Engineer: The target is a TRCF domain-containing protein from Enterobacteriaceae.

Target sequence: PALIPEDYLPDVHARLILYKRIANAPDEEGLRELQVEMIDRFGLLPDPAKNLMRLTLLKLQAEKLGILKVDAGPQGGRIEFAADTQVDPLVG

Starting nanobody, numbered sequentially along the chain: QVQLVESGGGLVQAEGSLRLSCLVSGDIFRDAFLGWYRQAPGKQREFVARILSSGKTKYADSVRGRFTISKDNSKKTLYLQMGSLQPEDTAVYYCRLILDDQYWGQGTQVTVSS

Co-folded model of the target and the binder:
Amino acid sequence: PALIPEDYLPDVHARLILYKRIANAPDEEGLRELQVEMIDRFGLLPDPAKNLMRLTLLKLQAEKLGILKVDAGPQGGRIEFAADTQVDPLVG
Amino acid sequence: QVQLVESGGGLVQAEGSLRLSCLVSGDIFRDAFLGWYRQAPGKQREFVARILSSGKTKYADSVRGRFTISKDNSKKTLYLQMGSLQPEDTAVYYCRLILDDQYWGQGTQVTVSS
Repeated sequence: PALIPEDYLPDVHARLILYKRIANAPDEEGLRELQVEMIDRFGLLPDPAKNLMRLTLLKLQAEKLGILKVDAGPQGGRIEFAADTQVDPLVG
Repeated sequence: QVQLVESGGGLVQAEGSLRLSCLVSGDIFRDAFLGWYRQAPGKQREFVARILSSGKTKYADSVRGRFTISKDNSKKTLYLQMGSLQPEDTAVYYCRLILDDQYWGQGTQVTVSS
């Protein structure tokens, strides 16, 4: 399971705010800073919350790789991606 | 297993310098949150400095301009270069690593004599 357990943070409103902040974290560094804040305020993350952070990190890494493919194309046109191209970013 | 081992603490005269090191065992160093904290007798542990995976740094106001945090990914070592040391910098200094879990070192004592 990947969630913020009720016994870690009983306040439903606070959990929903944290879910939104985690989902909206702009990058890996932002997610780490949020993790630090949670630990300082609420204590060590239980396993389900650690899993949520891991999944979010993987999502951010996948998005970064996708963005890199698109950006790599300005020289190569629309089909030029860093990995398979000679090709381009089109914009993303 | 992740272990953090601090070194470099000791007794130093005011206005002196020390360099603290924190060696991290394990493969998690490169992407982790890494920071230094300190705790003086009778006070709560306080933030000193942190460095992000990008190399971006942040410092407590009390140490800005005097301390420099850095890291060496190949040696898996976090550093704190402390200059212009004053007696109020006396504390146990801890390195902190956060990735999936939080890890603290056991601390290294820094004592600044006048």

Analyst: Every structure and binding outcome here is a computed prediction, with no assay behind it.

Engineer: What happens with F33R and L99I?

Analyst: Computed binding goes down sharply, and the variant cannot be placed reliably on the target. In the starting design, our baseline, Phe33 in CDR1 rests against the target's Arg32 and Val36, while the backbone of Leu99 in CDR3 hydrogen-bonds to its Arg32 and Gln35. A new arginine might repel Arg32, and isoleucine branches close to that bonding backbone, so either swap could be responsible.

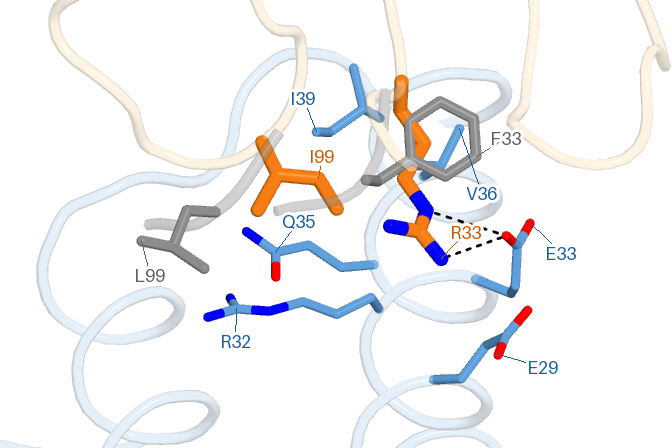
F33R and L99I near target Arg32, Gln35 and Val36, with old side chains gray, new ones orange and target residues blue. The close-ups each come from a single predicted structure, whose polar contacts are dashed; some don't hold up in repeat predictions, and the text doesn't count them.

Engineer: How about L99Q with Q102I, both in CDR3?

Analyst: Again computed binding goes down a long way, with no dependable pose. Besides altering the residue whose backbone holds target Arg32 and Gln35, this replaces Gln102, which lies against target Leu44. Isoleucine seems a natural neighbor for leucine, so the old contacts offer no clear explanation.

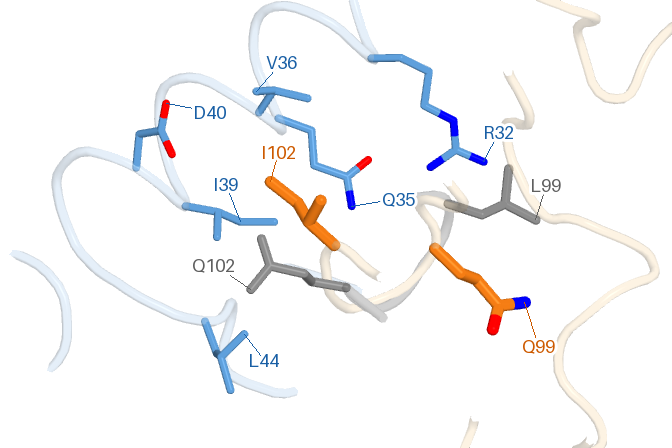
L99Q and Q102I near target Arg32, Gln35 and Leu44.

Engineer: And S53N with D100S?

Analyst: They send computed binding steeply down and leave the pose uncertain. Ser53 in CDR2 has no stable contact in the baseline, but Asp100 in CDR3 forms a salt bridge with target Arg54. Serine is short and uncharged, making the loss of that bridge the likelier cause.

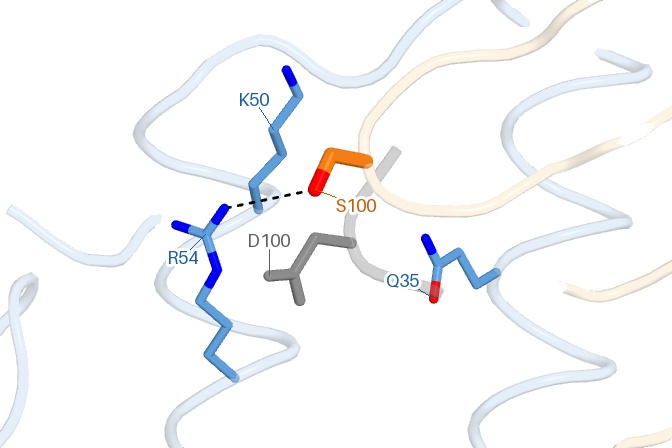
D100S near target Gln35, Lys50 and Arg54.

Engineer: What do S54A, L99V and D101L do together?

Analyst: Computed binding goes down, and no trustworthy pose emerges. The binder's Ser54 in CDR2 has no lasting contact to lose, whereas its Asp101 in CDR3 pairs with target Lys50, a charge leucine cannot match. Valine also puts a branch beside the bonding backbone at 99. The starting design stays the baseline.

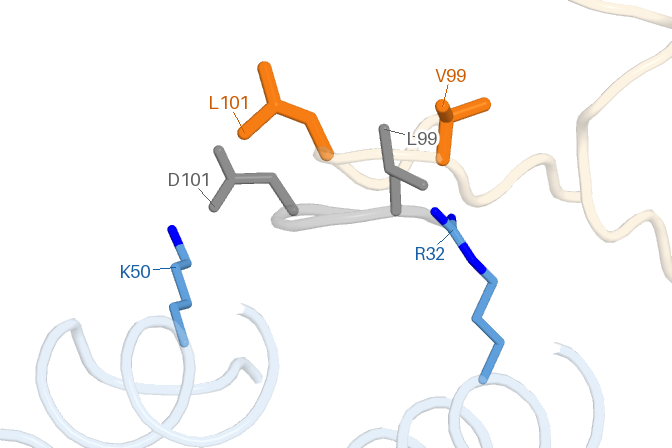
L99V and D101L near target Arg32 and Lys50.

Engineer: What about D31N and I98V?

Analyst: Computed binding goes up by a large margin, and both swaps enter the baseline. In CDR3, Ile98 sits against target Val36 and Ile39, while the smaller Val98 sits against Gln35 and Val36. Dropping a methyl group may let the loop settle more comfortably on that helix. In CDR1, Asp31 only grazes target Arg32, and neutral Asn31 grazes both Arg32 and Glu28. Removing a negative charge near Glu28 could help too.

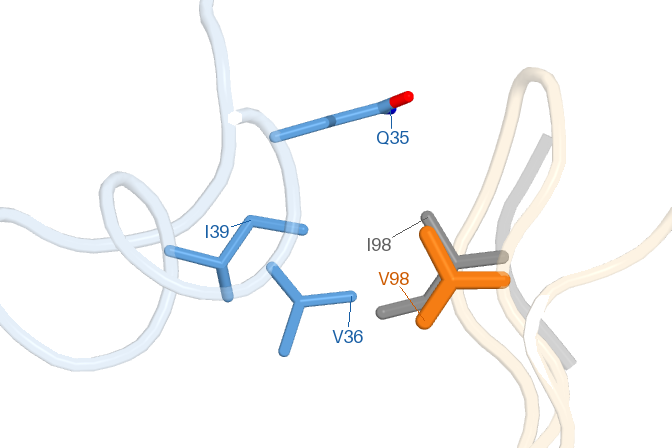
I98V near target Gln35, Val36 and Ile39.

Engineer: On that baseline, how do I28A, L99G and D100E fare?

Analyst: They take computed binding up, so all three are kept. Glu100, one carbon longer than aspartate, retains the salt bridge to target Arg54, lies against that arginine and adds a backbone hydrogen bond to target Gln35. Gly99 gives up leucine's packing against target Arg32 but keeps the backbone bonds to Arg32 and Gln35, suggesting that the main chain matters most here. Binder position 28 in CDR1 makes no consistent contact either way. The richer contacts at 100 are a plausible source of the gain, though no swap is isolated.

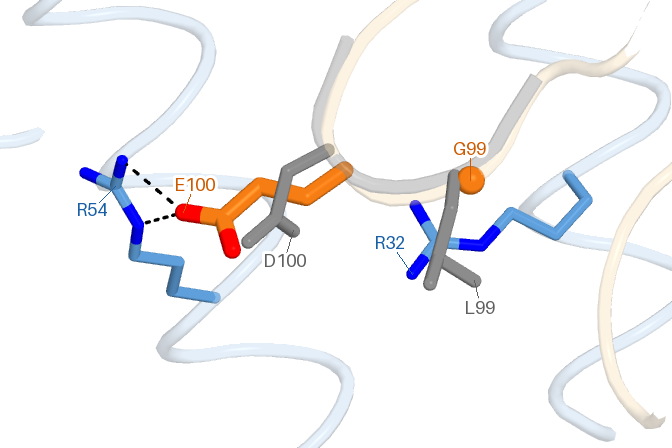
D100E and L99G near target Arg32 and Arg54.

Engineer: Suppose we take A28I, G99E and D101G.

Analyst: Computed binding goes down. Glu99 preserves the backbone bonds and adds a salt bridge to target Arg32, but Gly101 loses the bridge to target Lys50 and finds nothing in its place. The restored Ile28 still has no regular partner. The new charge pair apparently cannot offset the other changes, and the baseline stands.

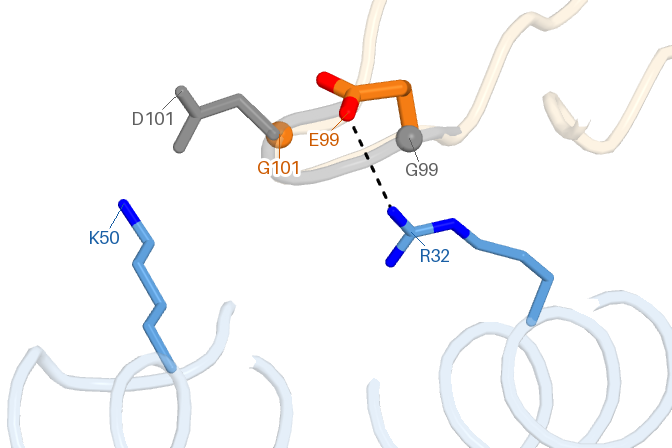
G99E and D101G near target Arg32 and Lys50.

Engineer: What comes of N31G with Q102H?

Analyst: Down goes computed binding, and by a lot. Gly31 brushes target Glu28 and Arg32 as asparagine does, and His102 lies against target Ile39 and Leu44 as glutamine does. A rigid ring might fit there less well than a flexible amide, but the contacts don't explain the drop.

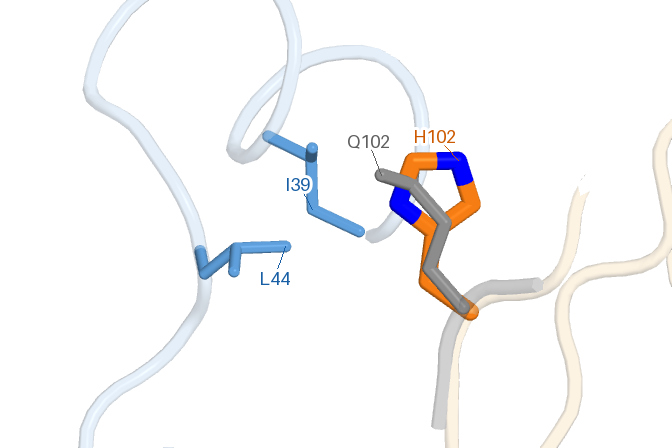
Q102H near target Ile39 and Leu44.

Engineer: And L52T with E100T?

Analyst: That pair drives computed binding far down. Thr100 still touches target Arg54 but loses both the salt bridge and the backbone bond to target Gln35. In CDR2, Leu52 spans target Glu29 and Glu33, whereas Thr52 reaches only Glu29, adding a hydrogen bond to it. Elsewhere, the binder's Phe33 gains contact with target Glu29 and Arg32, and its Lys56 forms a salt bridge with Glu29. These gains don't compensate, and, as with D100S, removing the acid at 100 is a likely cost.

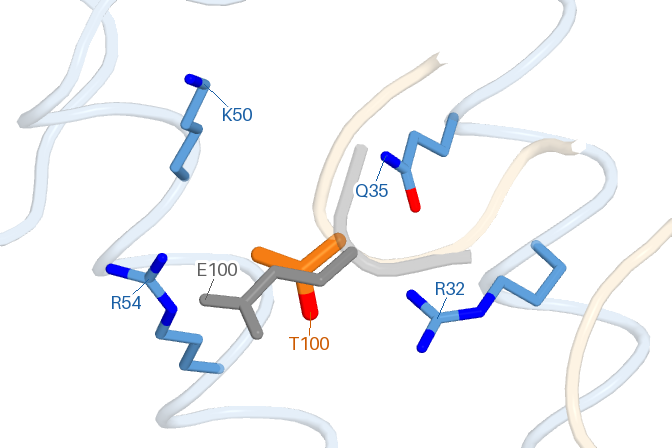
E100T near target Gln35 and Arg54.

Engineer: What is the effect of S54D and R96L?

Analyst: Computed binding goes down heavily, and the pose moves. In this baseline, the binder's Ser54 hydrogen-bonds to target Glu29 through both backbone and side chain. Asp54 loses those bonds, plausibly because the two acids repel. Arg96 in CDR3 forms a salt bridge with target Asp40, while Leu96 merely skims target Ile39.

In the shifted pose, the binder's Phe33 gains target Glu29 and Arg32, and its Tyr37 meets Ile39. However, its Arg50 loses a salt bridge to target Glu33, and its Leu52 leaves Glu29 and Glu33.

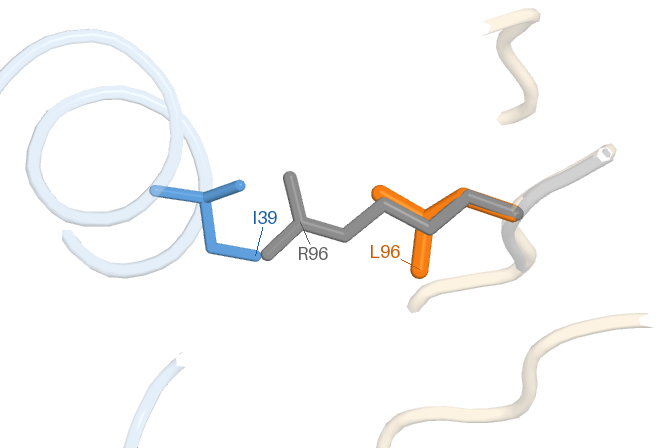
R96L near target Ile39, with the old binder laid onto the new pose.

Engineer: How do S53E, R96K and E100D compare with the baseline?

Analyst: They bring computed binding down markedly, with no credible pose. The binder's Ser53 now hydrogen-bonds to target Glu29, so glutamate there would set acid against acid. The other swaps conserve charge but alter geometry: lysine lacks arginine's broad, forked tip for target Asp40, and aspartate has less reach toward target Arg54. Asp100 does make that bridge in the starting design, so it seems unlikely to be the whole cause.

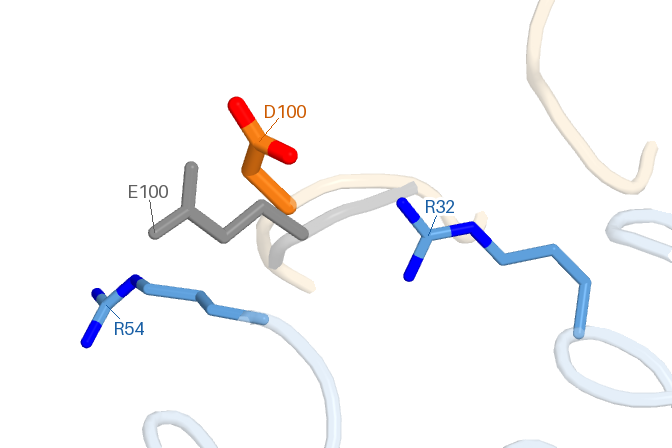
E100D near target Arg32 and Arg54, with the variant laid onto the baseline's pose.

Engineer: What about N31G with R50H?

Analyst: Computed binding goes up, making this the new baseline. Gly31 keeps the same faint contact with target Glu28 and Arg32. In CDR2, His50 hardly reaches target Glu33, so arginine's salt bridge is gone. The contacts don't account for the gain, but they show that this bridge is dispensable in the model. Since Gly31 is tolerated here, Q102H becomes the stronger suspect in the earlier pairing.

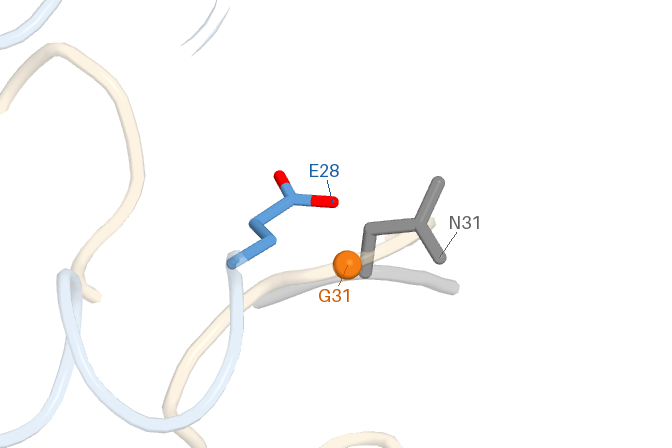
N31G near target Glu28.

Engineer: From there, what do L52D and R96T give?

Analyst: Computed binding goes down severely, and the binder's placement becomes unreliable. Aspartate brings a negative charge to where Leu52 leans on target Glu29 and Glu33, and threonine cannot reproduce the salt bridge from Arg96 to target Asp40. Both look costly.

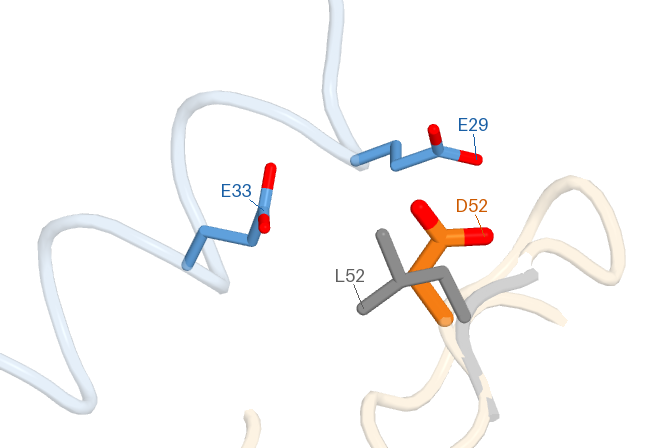
L52D near target Glu29 and Glu33, with the variant laid onto the baseline's pose.

Engineer: And S54H with K56N, both in CDR2?

Analyst: With these, computed binding goes down. His54 keeps the backbone bond to target Glu29 but trades serine's side-chain hydrogen bond for packing. Asn56 gains a hydrogen bond to Glu29, where Lys56 has no persistent contact in this baseline. Losing the small hydroxyl, or a positive charge near this acidic patch, may outweigh the new bond.

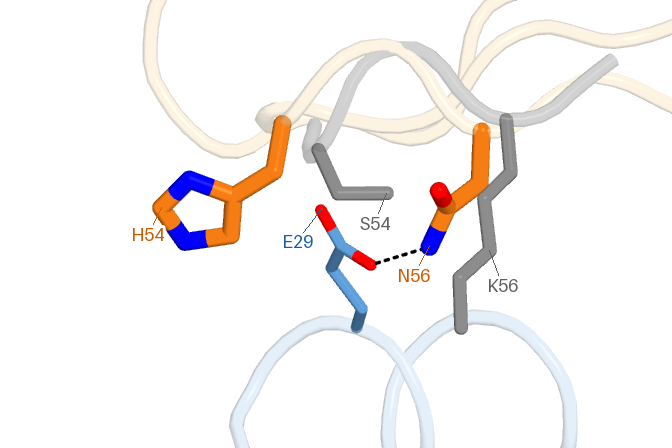
S54H and K56N near target Glu29.

Engineer: How does R96A with D101Y turn out?

Analyst: Computed binding goes a long way down, without a convincing pose. The swaps remove the charges behind two CDR3 salt bridges, Arg96 to target Asp40 and Asp101 to target Lys50. Neither alanine nor tyrosine can replace an ion pair, which probably explains the loss.

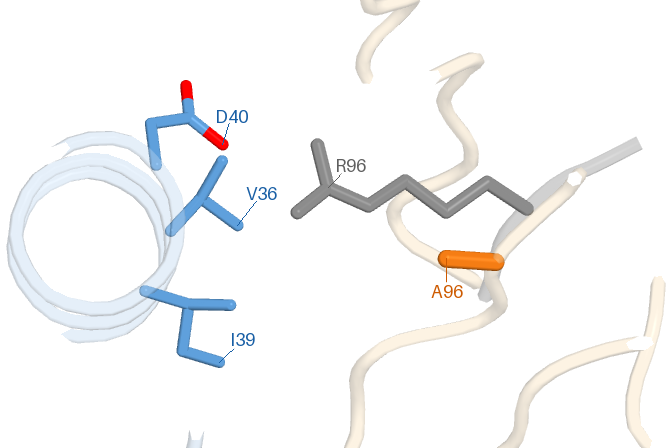
R96A near target Val36, Ile39 and Asp40.

Engineer: What happens with G31L and F33I in CDR1?

Analyst: They push computed binding down substantially. Leu31, like glycine, scarcely meets target Glu28 and Arg32. Phe33 rests on target Val36, while Ile33 touches Arg32 and Glu33 as well. Broader contact brings no benefit here. The flat ring may fit better, or leucine may disturb the loop, but the contacts don't settle it.

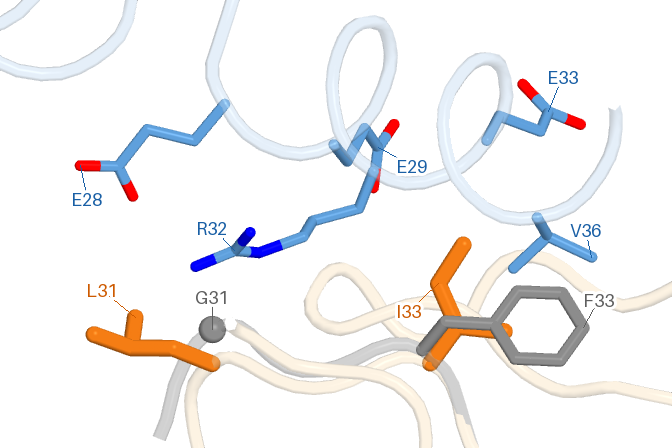
F33I and G31L near target Glu28, Arg32, Glu33 and Val36.

Engineer: Which design is best overall?

Analyst: The baseline reached with N31G and R50H. Relative to the start it carries I28A, D31G, R50H, I98V, L99G and D100E. Its computed binding is far higher, and its interface is predicted with confidence.

Final sequence: QVQLVESGGGLVQAEGSLRLSCLVSGDAFRGAFLGWYRQAPGKQREFVAHILSSGKTKYADSVRGRFTISKDNSKKTLYLQMGSLQPEDTAVYYCRLVGEDQYWGQGTQVTVSS

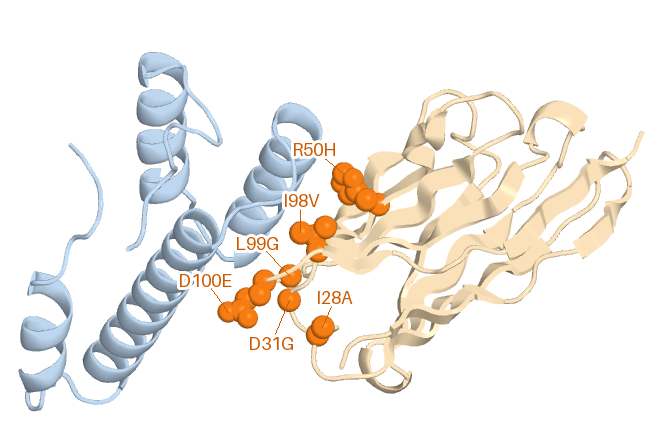
The final complex, with the target pale blue, the binder pale orange and side chains that differ from the start as orange spheres.

Engineer: So what does this target want from a binder?

Analyst: The predictions favor a CDR3 that matches the target's charges: Arg96 for target Asp40, Glu100 for target Arg54 and Asp101 for target Lys50. They also favor compact Val98 against target Gln35 and Val36, Gly99 offering its backbone to target Arg32 and Gln35, and Gln102 against target Ile39 and Leu44. In the other loops, they favor aromatic Phe33 on target Val36, hydrophobic Leu52 across target Glu29 and Glu33, and small hydroxyl side chains at binder positions 53 and 54 for Glu29.

They disfavor acids at binder positions 52 to 54, replacing Arg96 even with lysine, and removing the negative charge at 100 or 101. Every variant combines swaps, so these single-position preferences are inferences. An extra contact is no guarantee of better predicted binding, and the salt bridge from binder position 50 can be given up.